# Fitting a minibinder to a Stenotrophomonas plasmid stabilization protein

A phenylalanine sits on a helix, just beyond a proline-aspartate-proline loop. It is our landmark on the target, a plasmid stabilization protein from an unclassified Stenotrophomonas.

Here is the target sequence, possibly a single domain: MTVTWKPTALEDRHRLLEAALLLAIAKPDPHLFAAAVARDESFQAEGAGLDGVATFKRGPEPGSYVYTTQDGHFVLLYSRDSGQVEIERVYPARSNWKSTV

And here is our starting minibinder, 76 residues long: PYYYEKIEELFEVFIEYAETGDEELMEEFEELAEELLEEIEEASESDDEDSIEARMARRMVEKFIEFWESSVEEQS

Computed backbone of the complex, before any changes:
């Protein structure tokens, strides 16, 4: 089983990194950007583990599923199809992501 | 993640320059940024997943360079 990231999910990850860079510059505090990079690596690792999950929470649409990251701050929206997982979006857990899907 | 680690290096040089005013760090920042942009542009020419990351990293590097140039002008 393979896990892939849709361009939309890659753009979501990038926007989180970009926001962290701009905040780190404004403070300034380079640890804010370094932490965002480490978190993005966690997204990659946790997303890669989705193909091994036996139980999964249903998303807002048929065929859609939701994974909350281990730190509780983000949601991965993904689909599953015949041995393949495709991660579609990354949202902050405290956002109105359900209303935009 | 290679590009994001390079951005962290740029940030470390920027902070050191802001703390010391050492003009050699100013040159180091510009050299590292130019080298990173060249790597990004070369990677961006392919159609694979690595090119997508490179295109997205370019936007962050360009914003950082824009901020850098504003900061340098204020100190001159």
């Amino acid at each position: 089983m393979t896990v892939t990231w849709k361009p939309t999910a890659l753009e979501d990850r990038h926007r989180l990194l970009e926001a962290a860079l701009l905040l780190a510059i404004a403070k300034p505090d380079p640890h804010l950007f370094a932490a965002a990079v480490a978190r993005d690596e966690s997204f990659q690792a946790e997303g890669a583990g989705l193909d091994g999950v036996a139980t999964f929470k249903r998303g807002p649409e048929p065929g859609s599923y939701v994974y909350t990251t281990q730190d509780g701050h983000f949601v991965l929206l993904y689909s599953r199809d015949s041995g393949q997982v495709e991660i579609e979006r990354v949202y902050p857990a405290r956002s109105n992501w359900k209303s935009t899907v | 993640p290679y590009y994001y680690e390079k951005i962290e290096e740029l940030f470390e040089v920027f902070i050191e320059y802001a703390e010391t005013g050492d003009e050699e760090l100013m040159e180091e920042f510009e050299e590292l940024a130019e080298e990173l942009l060249e790597e990004i542009e070369e990677a961006s020419e392919s159609d694979d997943e690595d090119s997508i990351e490179a295109r997205m990293a370019r936007r962050m590097v360009e914003k950082f360079i824009e901020f850098w140039e504003s900061s340098v002008e204020e100190q001159s």

Every verdict on binding rests on computed structures and their interfaces, with nothing measured. Each candidate makes swaps in the best design so far, which we call the parent.

## Phe11Lys and Lys63Ser

We begin with Phe11Lys in the binder's first helix and Lys63Ser in its third, and get a poorer predicted binder. Neither this candidate nor the starting design can be placed reliably on the target, so contacts cannot tell us why. We keep the start.

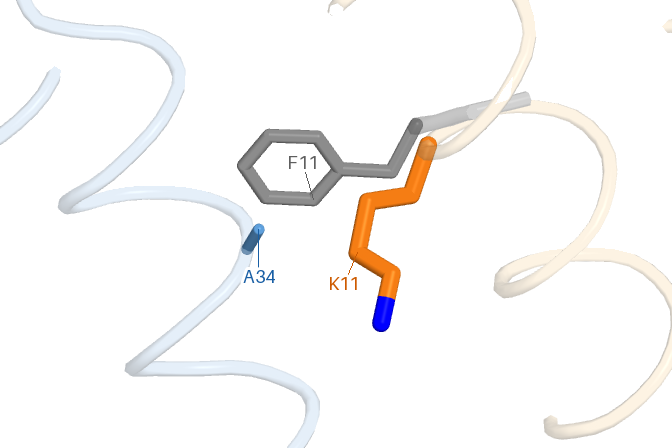
Phe11Lys near target Ala34, with the old binder laid onto the new pose, the old side chain gray, the new one orange and the target blue. Only one of the repeated predictions is pictured each time, with dashes for its possible hydrogen bonds; only those that persist from model to model count as bonds in the text.

## Pro1Ser, Phe11Tyr and Met56Phe

Together, Pro1Ser, Phe11Tyr and Met56Phe are predicted to strengthen binding, and all are carried forward. A credible pose now appears. Binder Tyr11 hydrogen-bonds to the backbone of target Ala24 and Asp29, nestling against the proline loop, Ile25 and our landmark, Phe33. Phenylalanine lacks the hydroxyl for such bonds.

On the third helix, Phe56 rests against target His14, Leu17 and Glu18, while the binder's terminal Ser1 finds no lasting partner. Both aromatics plausibly help, but we cannot divide the credit.

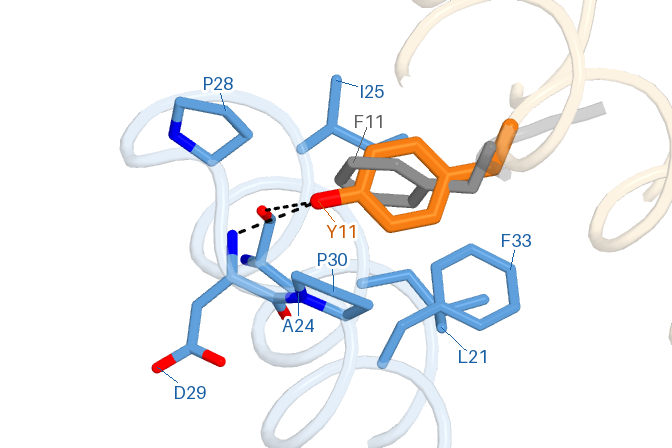
Phe11Tyr among target Ala24, Ile25, Pro28, Asp29, Pro30 and Phe33.

## Ile7Ala

Ile7Ala is expected to reduce affinity, so the parent stands. The isoleucine, on the first helix, leans on target Phe33; with alanine, the binder's placement becomes uncertain. A methyl group is probably too short to reach that hydrophobic surface.

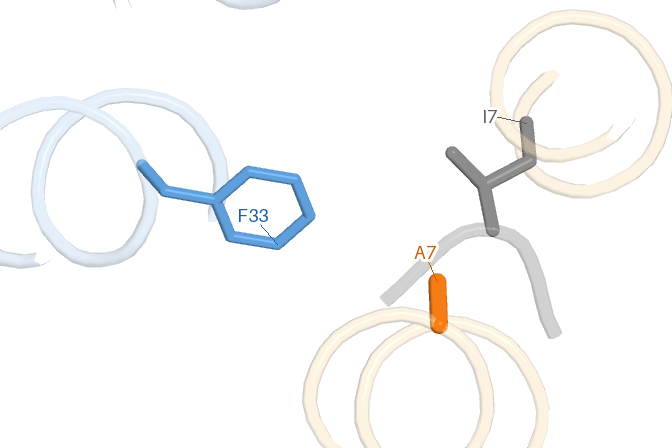
Ile7Ala beside target Phe33.

## Tyr4Arg and Glu5Arg

Tyr4Arg with Glu5Arg gives a better predicted binder, our new parent. Binder Tyr4 lay against target Leu17 and Val37 and hydrogen-bonded to Asp40. Arginine keeps Leu17, forms a salt bridge with Asp40 and hydrogen-bonds to target His14, though it approaches the target's similarly charged Arg13.

Binder position 5 has no steady partner before or after. Nearby, binder Ile15 gains target Pro30, while binder Ile7 loses Phe33. The salt bridge may contribute, but neither swap is tested alone.

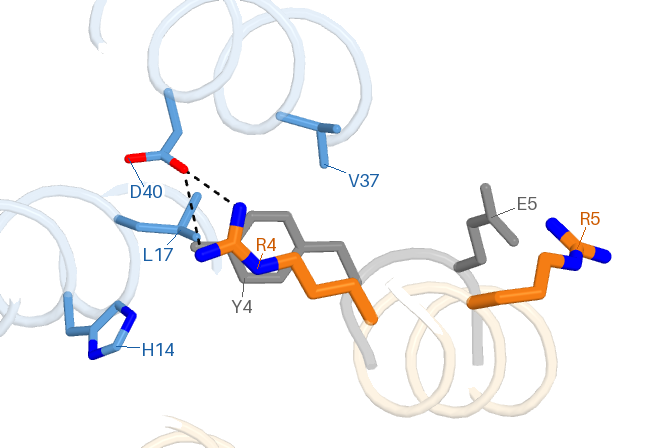
Tyr4Arg and Glu5Arg with target His14, Leu17, Val37 and Asp40.

## Ile52Phe

Ile52Phe, on the third helix, is predicted to destabilize the complex, and we leave it behind. Isoleucine touches target Pro7 and Leu10; the ring instead meets Leu10, Glu11 and His14, and binder Lys63 stops packing against target Glu18. Perhaps the bulk nudges the helix.

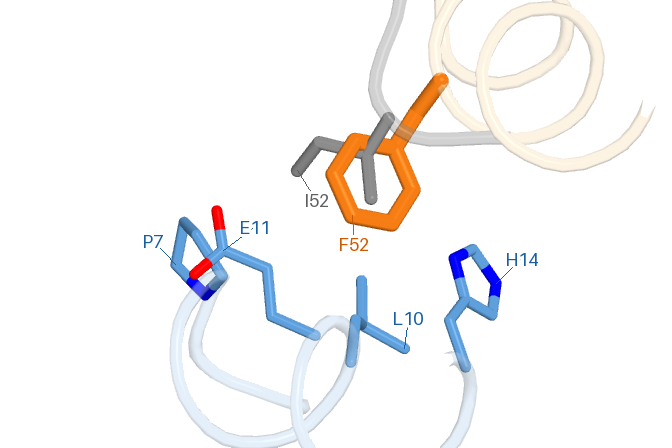
Ile52Phe near target Pro7, Leu10, Glu11 and His14.

## Arg55Tyr and Phe67Tyr

With Arg55Tyr and Phe67Tyr, the candidate is far less likely to bind, by the model. In the parent, which we retain, Arg55 forms a salt bridge with target Glu11, and Phe67 covers target Ile25 and Ala26. Afterward there is no trustworthy pose. Losing the charge pair is a reasonable suspect, though not an isolated one.

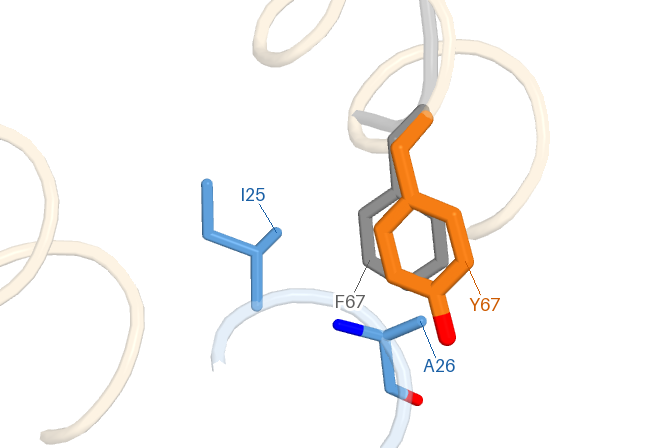
Phe67Tyr by target Ile25 and Ala26, with the candidate laid onto the parent's pose.

## Glu8Ile and Phe56His

Glu8Ile plus Phe56His is predicted to weaken binding greatly, and neither stays. Binder Glu8 had touched target Phe33, and Phe56 had covered target His14, Leu17 and Glu18. Now the binder cannot be placed with confidence. The smaller, more polar histidine may cover that patch poorly, but either swap could be responsible.

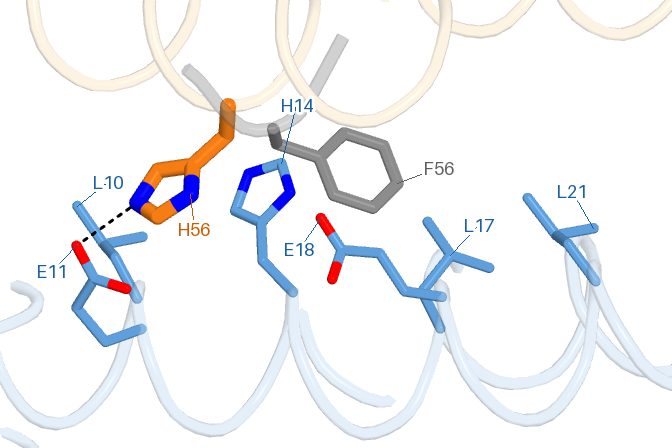
Phe56His facing target Glu11, His14, Leu17 and Glu18.

## Glu8Arg and Glu53Asp

Pairing Glu8Arg with Glu53Asp yields a poorer predicted binder, so the parent holds. Yet binder Arg8 keeps target Phe33 and adds a salt bridge to Glu41, while Asp53 preserves the hydrogen bond to target His14. The contacts leave this result unexplained, and remind us that an added salt bridge guarantees nothing.

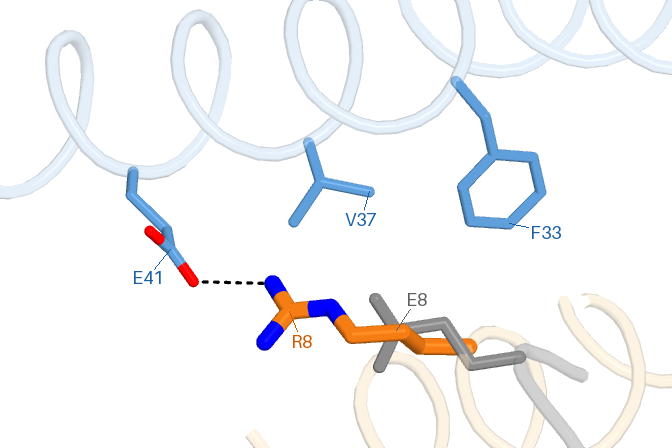
Glu8Arg with target Phe33, Val37 and Glu41.

## Arg59His

Arg59His leaves predicted affinity about unchanged, and the arginine stays. Its salt bridge from the third helix to target Glu18 gives way to a hydrogen bond and packing with the same residue. Apparently either way of meeting this glutamate serves.

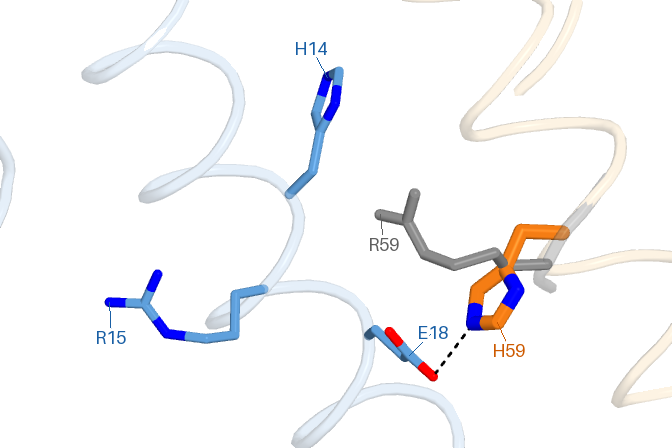
Arg59His near target His14, Arg15 and Glu18.

## Glu53Asp and Phe67Tyr

Combining Glu53Asp and Phe67Tyr is expected to reduce affinity, and we drop both. Asp53 still bonds to target His14; Tyr67 keeps target Ile25 and Ala26 and adds a hydrogen bond to the latter's backbone. Elsewhere, binder Ile15 and Lys63 lose their packing against target Pro30 and Glu18, respectively, which may outweigh that gain.

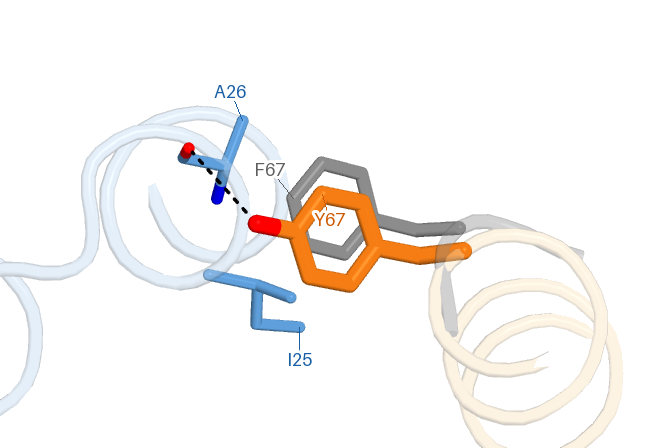
Phe67Tyr against target Ile25 and Ala26.

## Ile7Leu and Lys63Pro

Ile7Leu and Lys63Pro are predicted to destabilize the complex severely, leaving the parent in place. Binder Ile7 only grazed target Phe33, while Lys63 lay along target Glu18 and Leu22. No reliable pose survives. Proline lacks a backbone amide hydrogen and probably disrupts the third helix, although leucine may share the blame.

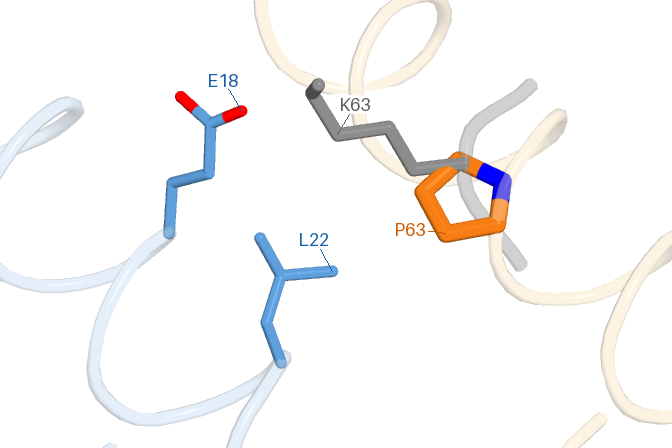
Lys63Pro beside target Glu18 and Leu22.

## Arg4Phe

On its own, Arg4Phe is expected to enhance affinity, and it joins the parent. The ring packs against target His14 and Leu17, giving up the hydrogen bond and the Asp40 salt bridge but escaping the positive charge of target Arg13.

Watch the neighbors, too. Binder Arg5 now reaches target Val37 and pairs with Glu41, and binder Ile7 meets target Leu21, although binder Tyr11 loses some packing and Glu53 its hydrogen bond. With tyrosine and arginine both superseded, this spot seems to prefer a nonpolar ring.

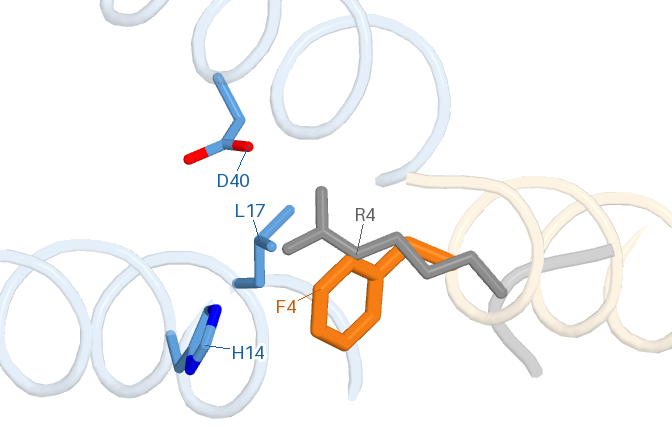
Arg4Phe with target His14, Leu17 and Asp40.

## Ile15Tyr

Ile15Tyr makes the design more likely to bind, by the model, and we keep it. In this parent, the first-helix isoleucine reaches only target Pro28. Tyrosine spreads across Pro28, Asp29 and Pro30. Aromatic rings sit well against prolines, which may explain the gain.

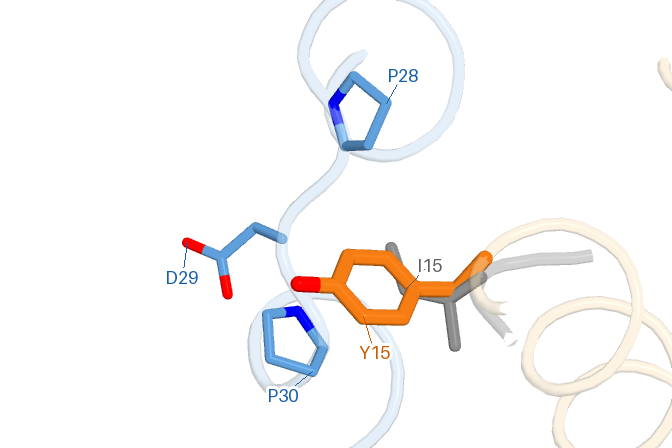
Ile15Tyr along target Pro28, Asp29 and Pro30.

## Ile52Phe in the current parent

In this new setting, Ile52Phe is again predicted to weaken binding and is discarded. Isoleucine merely brushes target His14, whereas phenylalanine packs against both Leu10 and His14. However, binder Phe56 loses target Glu11, so the larger ring may gain its contacts at a neighbor's expense.

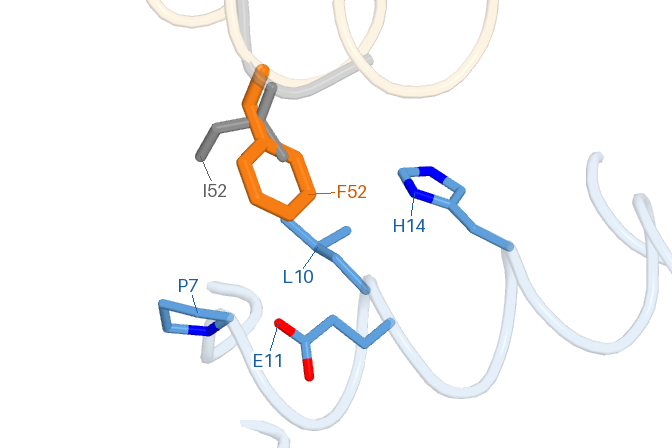
Ile52Phe with target Pro7, Leu10, Glu11 and His14.

## Tyr15Asn and Glu53Arg

Tyr15Asn with Glu53Arg produces a much poorer predicted binder, so we stay with the parent. Asparagine only skims the target prolines that tyrosine covered, and Arg53, like the glutamate, hardly reaches target His14. The pose shifts, and binder Phe4, Arg5 and Ile7 each lose an interaction. Lost loop packing could be the cause, but the swaps are confounded.

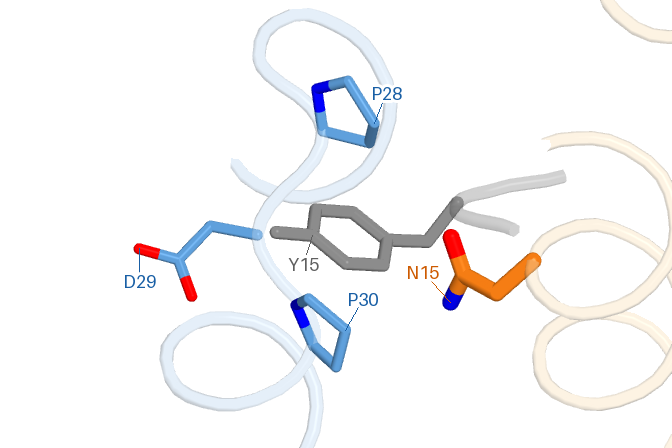
Tyr15Asn beside target Pro28, Asp29 and Pro30.

## Glu8Asn and Glu53His

Glu8Asn and Glu53His are predicted to stabilize the complex, and both are kept. Binder Asn8 touches target Phe33 and Ala34 just as glutamate did, but without the charge. His53 turns a glancing contact with target His14 into packing and a hydrogen bond. That is the more visible change, though either swap may matter.

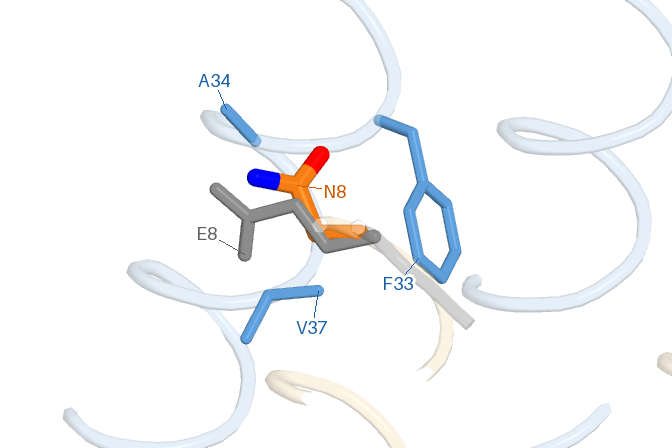
Glu8Asn near target Phe33, Ala34 and Val37.

## What this target wants

That last candidate is the best overall, a far better predicted binder than the start, with a confidently modelled interface. It carries Pro1Ser, Tyr4Phe, Glu5Arg, Glu8Asn, Phe11Tyr, Ile15Tyr, Glu53His and Met56Phe.

Its sequence is: SYYFRKINELYEVFYEYAETGDEELMEEFEELAEELLEEIEEASESDDEDSIHARFARRMVEKFIEFWESSVEEQS

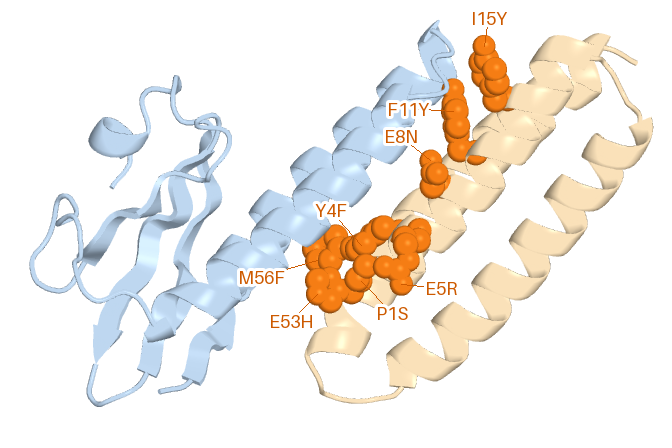
The whole final complex, with the target pale blue, the binder pale orange and side chains that differ from the start as orange spheres.

On the binder's first helix, the predictions favor a nonpolar ring at 4 against target His14, Leu17 and Val37, and an arginine at 5 facing Glu41. Isoleucine at 7 and a neutral amide at 8 meet target Phe33. Tyrosines at 11 and 15 hold the proline loop, the former also hydrogen-bonding to the target's backbone.

On the third helix, they favor isoleucine at 52 beside target Leu10, with histidine at 53 and phenylalanine at 56 around His14. Binder Lys63 pairs with target Glu18. The binder's Phe14, Met60, Phe64 and Phe67 together cover the target's hydrophobic stripe of Leu17, Leu21 and Ile25, though of these only 67 was varied.

The predictions argue against shrinking binder position 7 or placing phenylalanine at 52. More tentatively, since these came in pairs, they discourage proline in the third helix, aspartate at 53, tyrosine at 67, and losing Arg55 or the ring at 15. Above all, they favor well-fitted packing along both helices, with polar contacts that leave that fit intact.